# Variants of an antibody Fv modelled against the hydrogenase assembly chaperone HypC/HupF

Target, HypC/HupF from the Methanomada group: MCLAIPSKVIDIFEEDGEKYAVAEYKGVKQKAKLALLEDVNVGDYVLIHTGYALEKLSEEDAKITLDTWEELFDALDEMEGKNENINVPEDLKEIMKKE

Starting Fv, with its heavy chain (HC) and light chain (LC) each numbered sequentially: VH: EVQLVESGGGLVQPGGSLRLSCAASGFTFSSFWMNWVRQAPGKGLEWVGEIGDSTNGGTTHYAESVKGRFTISRDDSKNSLYLQMNSLKTEDTAVYYCAREYIPIIGDPYDKKKEMPWGQGTTVTVSS VL: DIVMTQTPLSLSVTPGQPASISCKSSQSLLELNGYIALNWVLQKPGQSPQRLIYEVSKRDSGVPDRFSGSGSGTDFTLKISRVEAEDVGVYYCMQRQGGWTFGQGTKLEIK

The two are predicted to dock like this:
């Protein structure tokens, strides 16, 4: 199951008649097909799932969503570091460790 | 058949300049991010920098060791990638490779063009 | 910056015997979308680098099945079940987040 993370569109290109975005979160790039959205521009934020950009987000909503993920990640790290009796599931910890 | 061929290497004095080229064929060059990687004699691989595709306006990122001295550019009409090297230092002596970036379509089982081909390299020697 | 640390830096292996190379990143390479941009690259003597393994464990076309990659998070391993003479060269792990970073390389030689 892939986590849908808002990603900033840093590139838009067309190949074989299809439009794509290259989107980035903390330096990590992925491509997404733009067939389901209209008027996506460089600088927009999009939610990506299964190789498609599904929704445009406002910059404010994207920031709130990303800040929420970072806060959750920081909280999970802090609880694990301060209380050895609480173990974060390895799957979640691995997913949440990206800066 | 995907091919990348570097050229333009040679001997240059410290403080000098040199421009490397990478000729691409066998794929839609304009749709791919590209990288430069170098290897000093007897040493490991070191990333030099990257350049986005043409619609990105030529956005570039560089390793700290070359920032401000090296410039990556591309000419999609000629299927060519360039590395302009200025203020060269002896530690820039290396074989320089170009390589194609793979940016995944995560979760798409039909994602193609995952290959990350490398060129054969061109040798730059910075020496008095 | 992500630092990639390989061990050992050198291996001398009798043909037919297994080899194992470890790669450790200074921070987790697991993205929140589940992607891990961890590759293994081989540079044979006198040749340019070539990718062997991508996405931790996926072999490139033409790579023999005696090569396998594994790992998660910060710890990754390349295994060769039976080393052959053609396997000599320097093996690098590399991460591809935000820019490329390589391990120091592991030189594999035949004893």
């Amino acid at each position: 199951m892939c986590l849908a993370i808002p990603s900033k569109v840093i590139d838009i290109f067309e190949e074989d008649g299809e439009k794509y975005a290259v989107a980035e979160y903390k330096g990590v790039k992925q491509k997404a097909k733009l067939a389901l959205l209209e008027d996506v521009n460089v600088g927009d934020y999009v939610l990506i799932h299964t190789g498609y950009a599904l929704e445009k987000l406002s910059e404010e909503d994207a920031k709130i969503t990303l800040d929420t993920w970072e806060e959750l990640f920081d909280a999970l790290d802090e609880m694990e570091g301060k209380n050895e009796n609480i173990n974060v599931p390895e799957d979640l910890k691995e997913i949440m460790k990206k800066e | 058949e995907v091919q990348l061929v570097e050229s333009g290497g040679g001997l240059v004095q410290p403080g000098g300049s040199l421009r490397l080229s990478c000729a691409a064929s066998g794929f839609t060059f304009s749709s791919f991010w590209m990288n430069w990687v170098r290897q000093a004699p007897g040493k490991g691989l070191e990333w030099v920098g990257e350049i986005g595709d043409s619609t990105n306006g030529g956005t570039t990122h560089y390793a700290e060791s070359v920032k401000g001295r090296f410039t990556i550019s591309r000419d999609d009409s000629k299927n060519s990638l360039y590395l302009q090297m200025n203020s060269l230092k002896t530690e820039d002596t290396a074989v320089y490779y170009c390589a194609r970036e793979y940016i995944p379509i995560i979760g798409d089982p039909y994602d193609k063009k995952k290959e990350m081909p490398w060129g054969q390299g061109t040798t730059v020697t910075v020496s008095s | 910056d992500i630092v990639m640390t390989q061990t050992p830096l050198s291996l001398s292996v009798t043909p037919g015997q297994p080899a194992s190379i470890s790669c450790k990143s200074s921070q987790s390479l697991l993205e929140l979308n589940g992607y891990i941009a961890l590759n293994w690259v081989l540079q044979k003597p006198g040749q340019s680098p070539q990718r062997l393994i991508y996405e931790v464990s996926k072999r490139d076309s033409g790579v023999p099945d005696r090569f396998s990659g594994s790992g998660s998070g910060t710890d990754f391993t390349l295994k060769i079940s039976r080393v052959e003479a053609e396997d000599v060269g320097v093996y690098y792990c590399m991460q591809r987040q935000g820019g490329w970073t390589f391990g120091q390389g592991t030189k594999l030689e035949i004893k």

All structures and effects described here were predicted computationally, and none was verified by measurement.

1. With LC R96→L, predicted binding went up, and this mutant became the running best. The CDR-L3 arginine had made no stable target contact, and leucine only grazed target G27. Elsewhere, HC E101 gained a salt bridge to target K29, while HC I105 lost contact with target Y20. The benefit was probably indirect: removing a positive charge may have freed the glutamate to pair with the lysine.

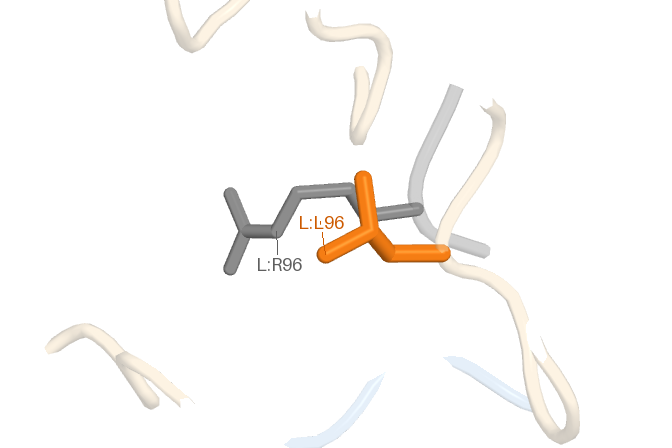
LC R96→L, with the old side chain gray and the new one orange; target residues, blue in close-ups, are too distant to appear here. The close-ups each come from a single predicted structure, whose polar contacts are dashed; a bond that most other predictions lack is treated as absent in the text.

2. With LC Q97→S, the modelled complex seemed about as tightly bound, and the running best was retained. Glutamine in CDR-L3 had rested against target V28, whereas the shorter serine only brushed target K26, G27 and V28. The glutamine's packing therefore appeared to contribute little.

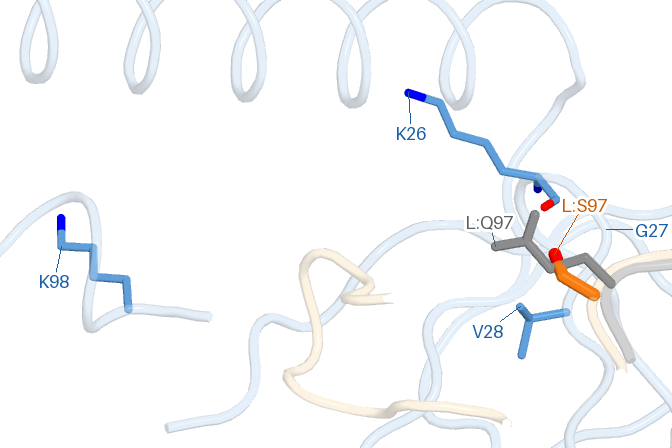
LC Q97→S beside target K26, G27, V28 and K98.

3. The HC I105→N mutant was predicted to bind about as strongly as the running best and was not kept. Asparagine lay against target K31 and G51, as the CDR-H3 isoleucine had, suggesting that a hydrophobic side chain was unnecessary here. A new hydrogen bond from HC S31 to the backbone of target E14 and a salt bridge from HC D111 to target K31 brought no net advantage.

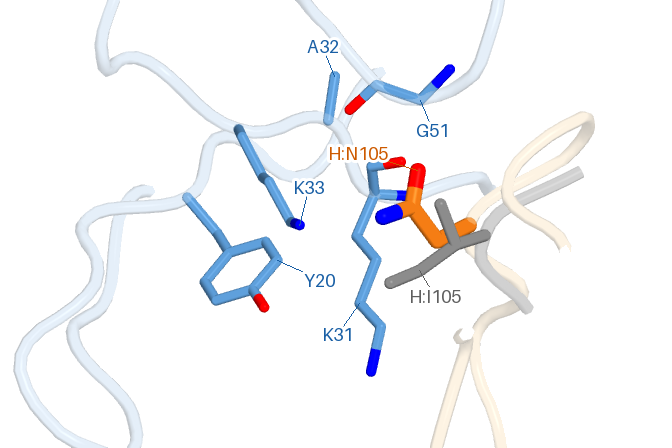
HC I105→N beside target Y20, K31, A32, K33 and G51.

4. The binder carrying HC I103→L fell far short of the running best in predicted binding and was discarded. This CDR-H3 isoleucine had nestled among target strand residues V22, K29, Q30 and K31. With leucine, the complex could not be modelled reliably. Since the two side chains share size and hydrophobicity, the site may depend on isoleucine's β-branched shape.

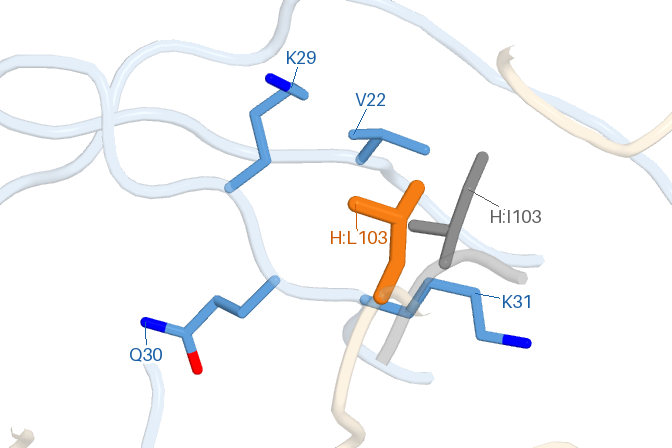
HC I103→L beside target V22, K29, Q30 and K31.

5. With HC I105→T, predicted binding stayed roughly level, and the running best stood. Threonine kept the contact with target G51 but gave up that with target K31, and the salt bridge between HC D108 and target K33 disappeared. Neither lost interaction seemed essential.

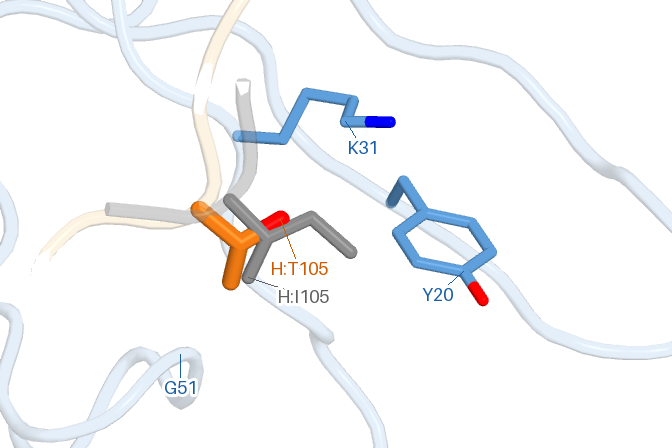
HC I105→T beside target Y20, K31 and G51.

6. With HC W33→I, the complex was predicted to be far more loosely bound, and the change was dropped. The CDR-H1 tryptophan had covered target I10, D11, V22 and K29 and hydrogen-bonded to that aspartate. No dependable binding arrangement emerged with isoleucine, probably because it offers neither the broad ring nor its hydrogen-bond donor.

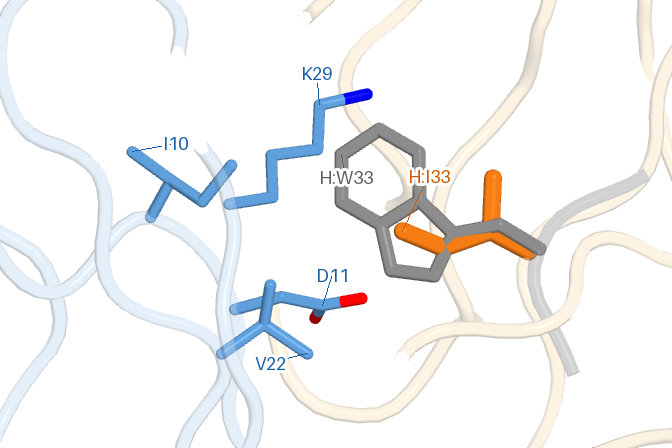
HC W33→I beside target I10, D11, V22 and K29.

7. The HC D53→E mutant was computed to bind about as strongly as the running best, which remained in place. Both CDR-H2 residues leaned on target F13 and made a backbone hydrogen bond to target D11. Both also held a negative charge near that aspartate, so the longer side chain presumably left any repulsion unrelieved.

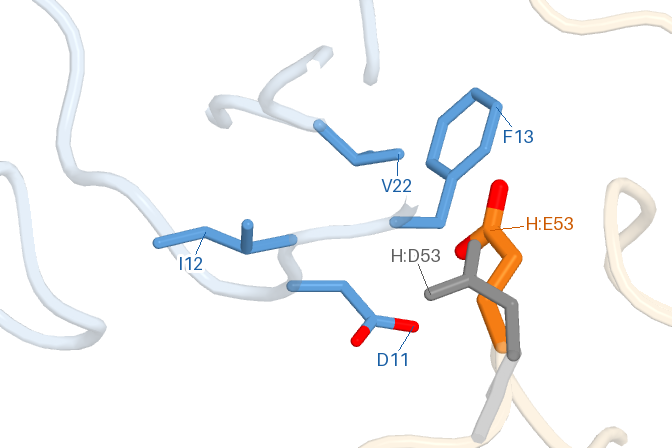
HC D53→E beside target D11, I12, F13 and V22.

8. The binder carrying HC W33→K greatly underperformed the running best in predicted binding and was set aside. Lysine could in principle pair with target D11, but the mutant could not be placed on the target with confidence. As with isoleucine, the likely cost was the loss of the ring spanning target I10, D11, V22 and K29.

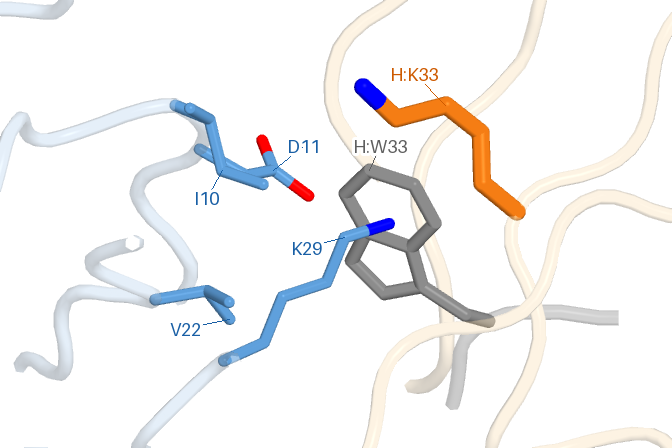
HC W33→K beside target I10, D11, V22 and K29.

9. With HC S31→K, predicted binding went down, so serine was retained. The small CDR-H1 residue had fitted against target F13 and E15, whereas lysine merely skimmed target F13 and E14. It formed no salt bridge despite the nearby glutamates, suggesting that close fit mattered more than complementary charge.

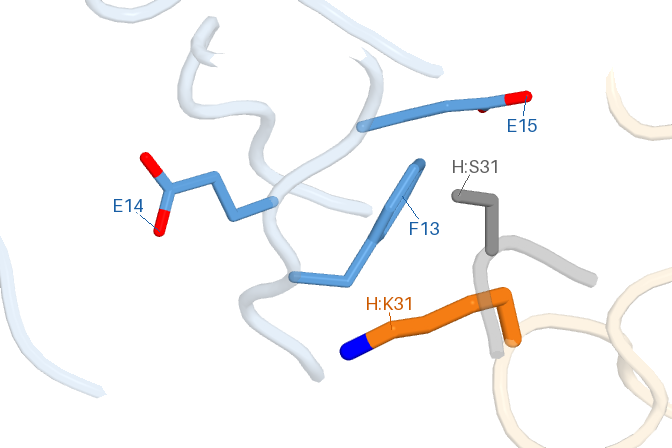
HC S31→K beside target F13, E14 and E15.

10. With LC N33→D, the modelled complex seemed much more tightly bound, and this mutant became the running best. The CDR-L1 asparagine had made glancing contact with target C2, L3, I5, Q30 and I95; aspartate made no persistent contact. Its neighbours shifted, however: LC L30 gained target Y25 and V28, LC L32 exchanged target I5 for V28, and LC E31 left that valine. The gain may have come from bringing the leucines onto this hydrophobic patch.

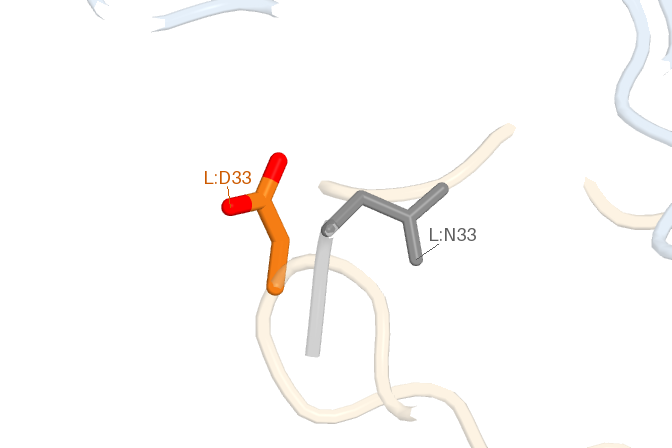
LC N33→D, with the old binder superimposed on the new pose and no target residue near enough to draw.

11. The HC S31→D mutant was predicted to bind more weakly than the running best and was not kept. Aspartate lost serine's contacts with target F13 and E15, and the binder sat differently. Repulsion from the glutamate was plausible, but the decline with both charges pointed to a preference for a small, neutral residue.

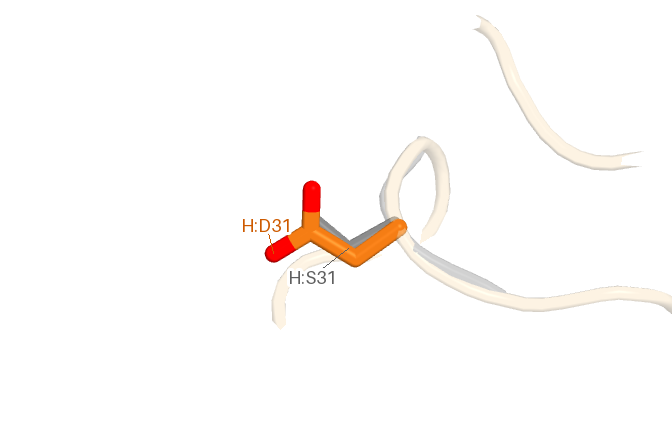
HC S31→D, with the old binder overlaid on the new pose and no target residue in drawing range.

12. The binder carrying LC L96→Y trailed the running best by a wide margin in predicted binding, so leucine stayed. Both residues only grazed target G27. However, LC L30 lost target Y25 and V28, LC L32 moved from target V28 back to I5, and LC E31 returned to the valine. The bulkier ring may thus have acted indirectly, undoing the CDR-L1 arrangement of mutant 10.

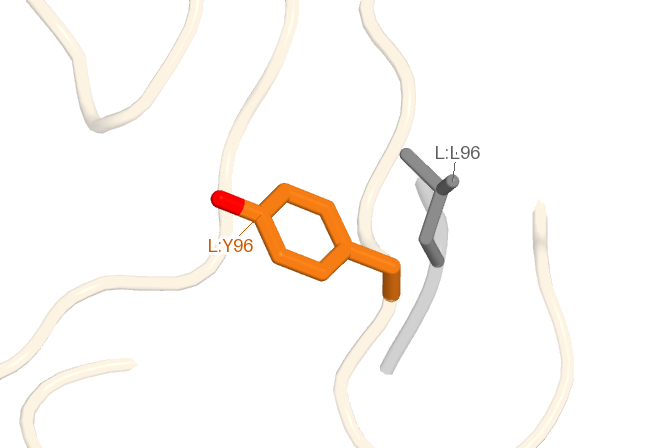
LC L96→Y, with no target residue near enough to draw.

13. With LC L30→K, predicted binding fell sharply, and the change was rejected. Leucine had lain against target Y25 and V28; lysine found no lasting contact, and the binding orientation changed. A charged side chain was probably a poor partner for these aromatic and aliphatic surfaces.

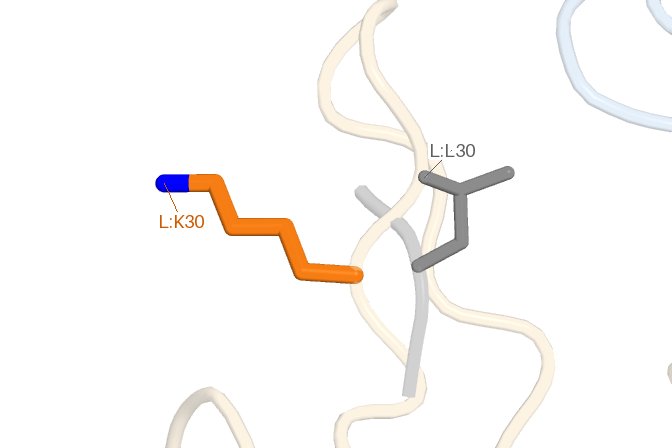
LC L30→K, with the old binder overlaid on the new pose and no target residue in drawing range.

14. With HC T59→W, the modelled complex seemed much more loosely bound, and threonine was retained. The CDR-H2 threonine had scarcely reached target I10, whereas tryptophan pressed against target D11, F13 and V22 in an altered pose. Because HC W33 and D53 already used that surface, the added ring may have disturbed a better arrangement.

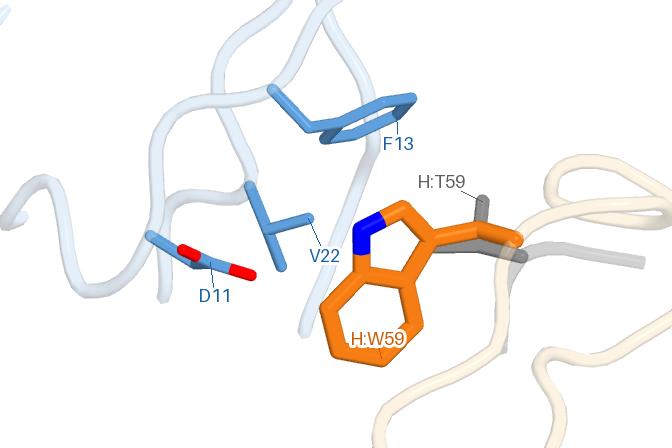
HC T59→W beside target D11, F13 and V22, with the old binder superimposed on the new pose.

15. The HC N56→D mutant was predicted to bind far more weakly than the running best and was discarded. In CDR-H2, a faint contact with target V42 gave way to one with target V22 as the binder repositioned. These marginal contacts did not explain so large a loss.

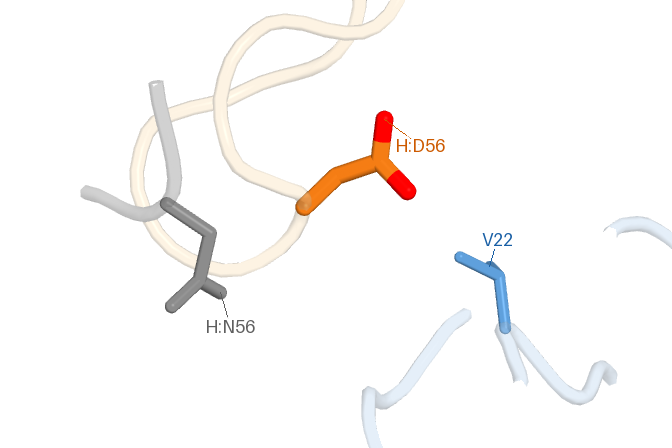
HC N56→D beside target V22, with the old binder superimposed on the new pose.

16. The binder carrying LC L30→E greatly underperformed the running best in computed binding and was not carried forward. Like lysine, glutamate lost the contacts with target Y25 and V28, and the binding geometry changed. Similar losses with opposite charges implied that leucine's hydrophobic character was what mattered.

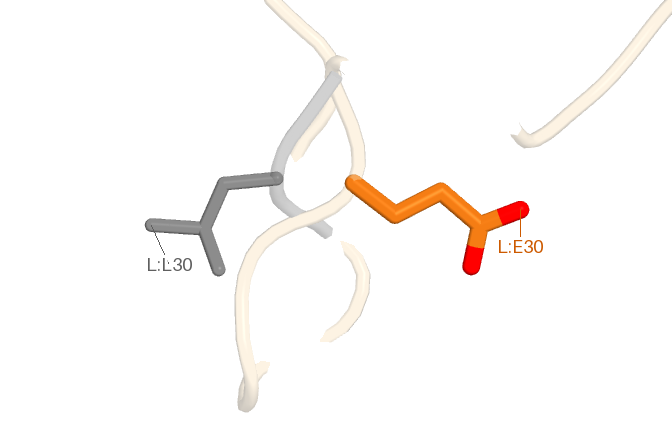
LC L30→E, with the old binder overlaid on the new pose and no target residue near enough to draw.

17. With HC G107→T, predicted binding declined, so glycine stayed. The CDR-H3 glycine had lightly touched target T50, while threonine brushed target M96 in a different pose. Neither contact accounted for the result, although the loop may need backbone angles that a β-branched residue adopts poorly.

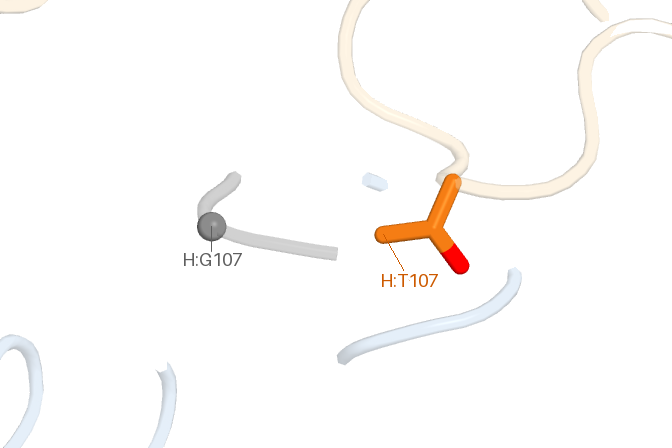
HC G107→T, with the old binder overlaid on the new pose and no target residue in drawing range.

18. With HC D53→S, the modelled complex seemed more tightly bound, and this mutant became the running best. Serine gave up aspartate's packing against target D11 and F13, but kept the backbone hydrogen bond to target D11 and added one through its hydroxyl. Since glutamate had made little difference, the gain probably came from replacing a repelling charge with a hydrogen-bond donor.

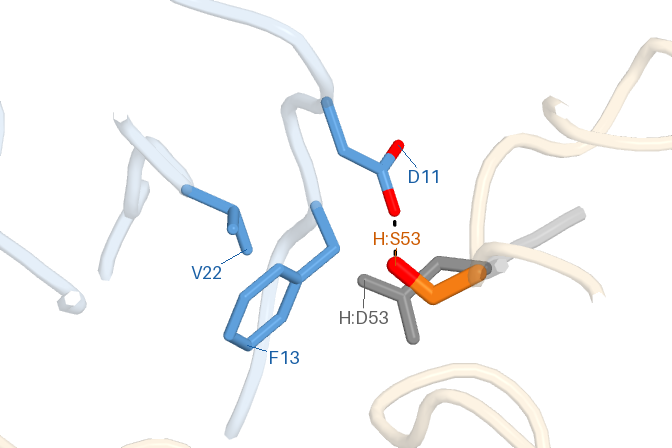
HC D53→S beside target D11, F13 and V22.

The best design overall combined LC R96→L, LC N33→D and HC D53→S. It ranked far above the starting Fv in predicted binding, although its interface was modelled with only moderate confidence.

Final Fv: VH: EVQLVESGGGLVQPGGSLRLSCAASGFTFSSFWMNWVRQAPGKGLEWVGEIGSSTNGGTTHYAESVKGRFTISRDDSKNSLYLQMNSLKTEDTAVYYCAREYIPIIGDPYDKKKEMPWGQGTTVTVSS VL: DIVMTQTPLSLSVTPGQPASISCKSSQSLLELDGYIALNWVLQKPGQSPQRLIYEVSKRDSGVPDRFSGSGSGTDFTLKISRVEAEDVGVYYCMQLQGGWTFGQGTKLEIK

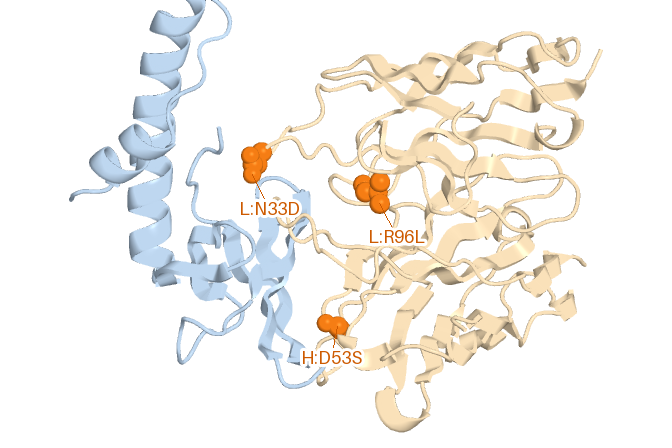
The final complex, with the target pale blue, the binder pale orange and the changed side chains (LC L96, LC D33 and HC S53) as orange spheres.

Against this target, the predictions favored a broad, hydrogen-bonding aromatic ring at HC W33 and a β-branched hydrophobic residue at HC I103, both seated on the strands around target V22 and K29. Acidic HC E50 and E101 paired with that lysine, and basic HC K113 with target E15. Backbone hydrogen bonds joined HC P104 to target K31 and LC G98 to target G27. Small, neutral serines were preferred at HC 31 and HC 53, as was a hydrophobic LC L30 against target Y25 and V28, apparently supported indirectly by LC D33 and L96. HC 105 and LC 97 tolerated the polar replacements tried.

The predictions disfavored replacing HC W33 or I103, placing either charge at HC 31 or LC 30, and acidic residues at HC 53 or HC 56. They also weighed against added bulk at HC T59, HC G107 and LC L96, even where the larger residue made new contacts.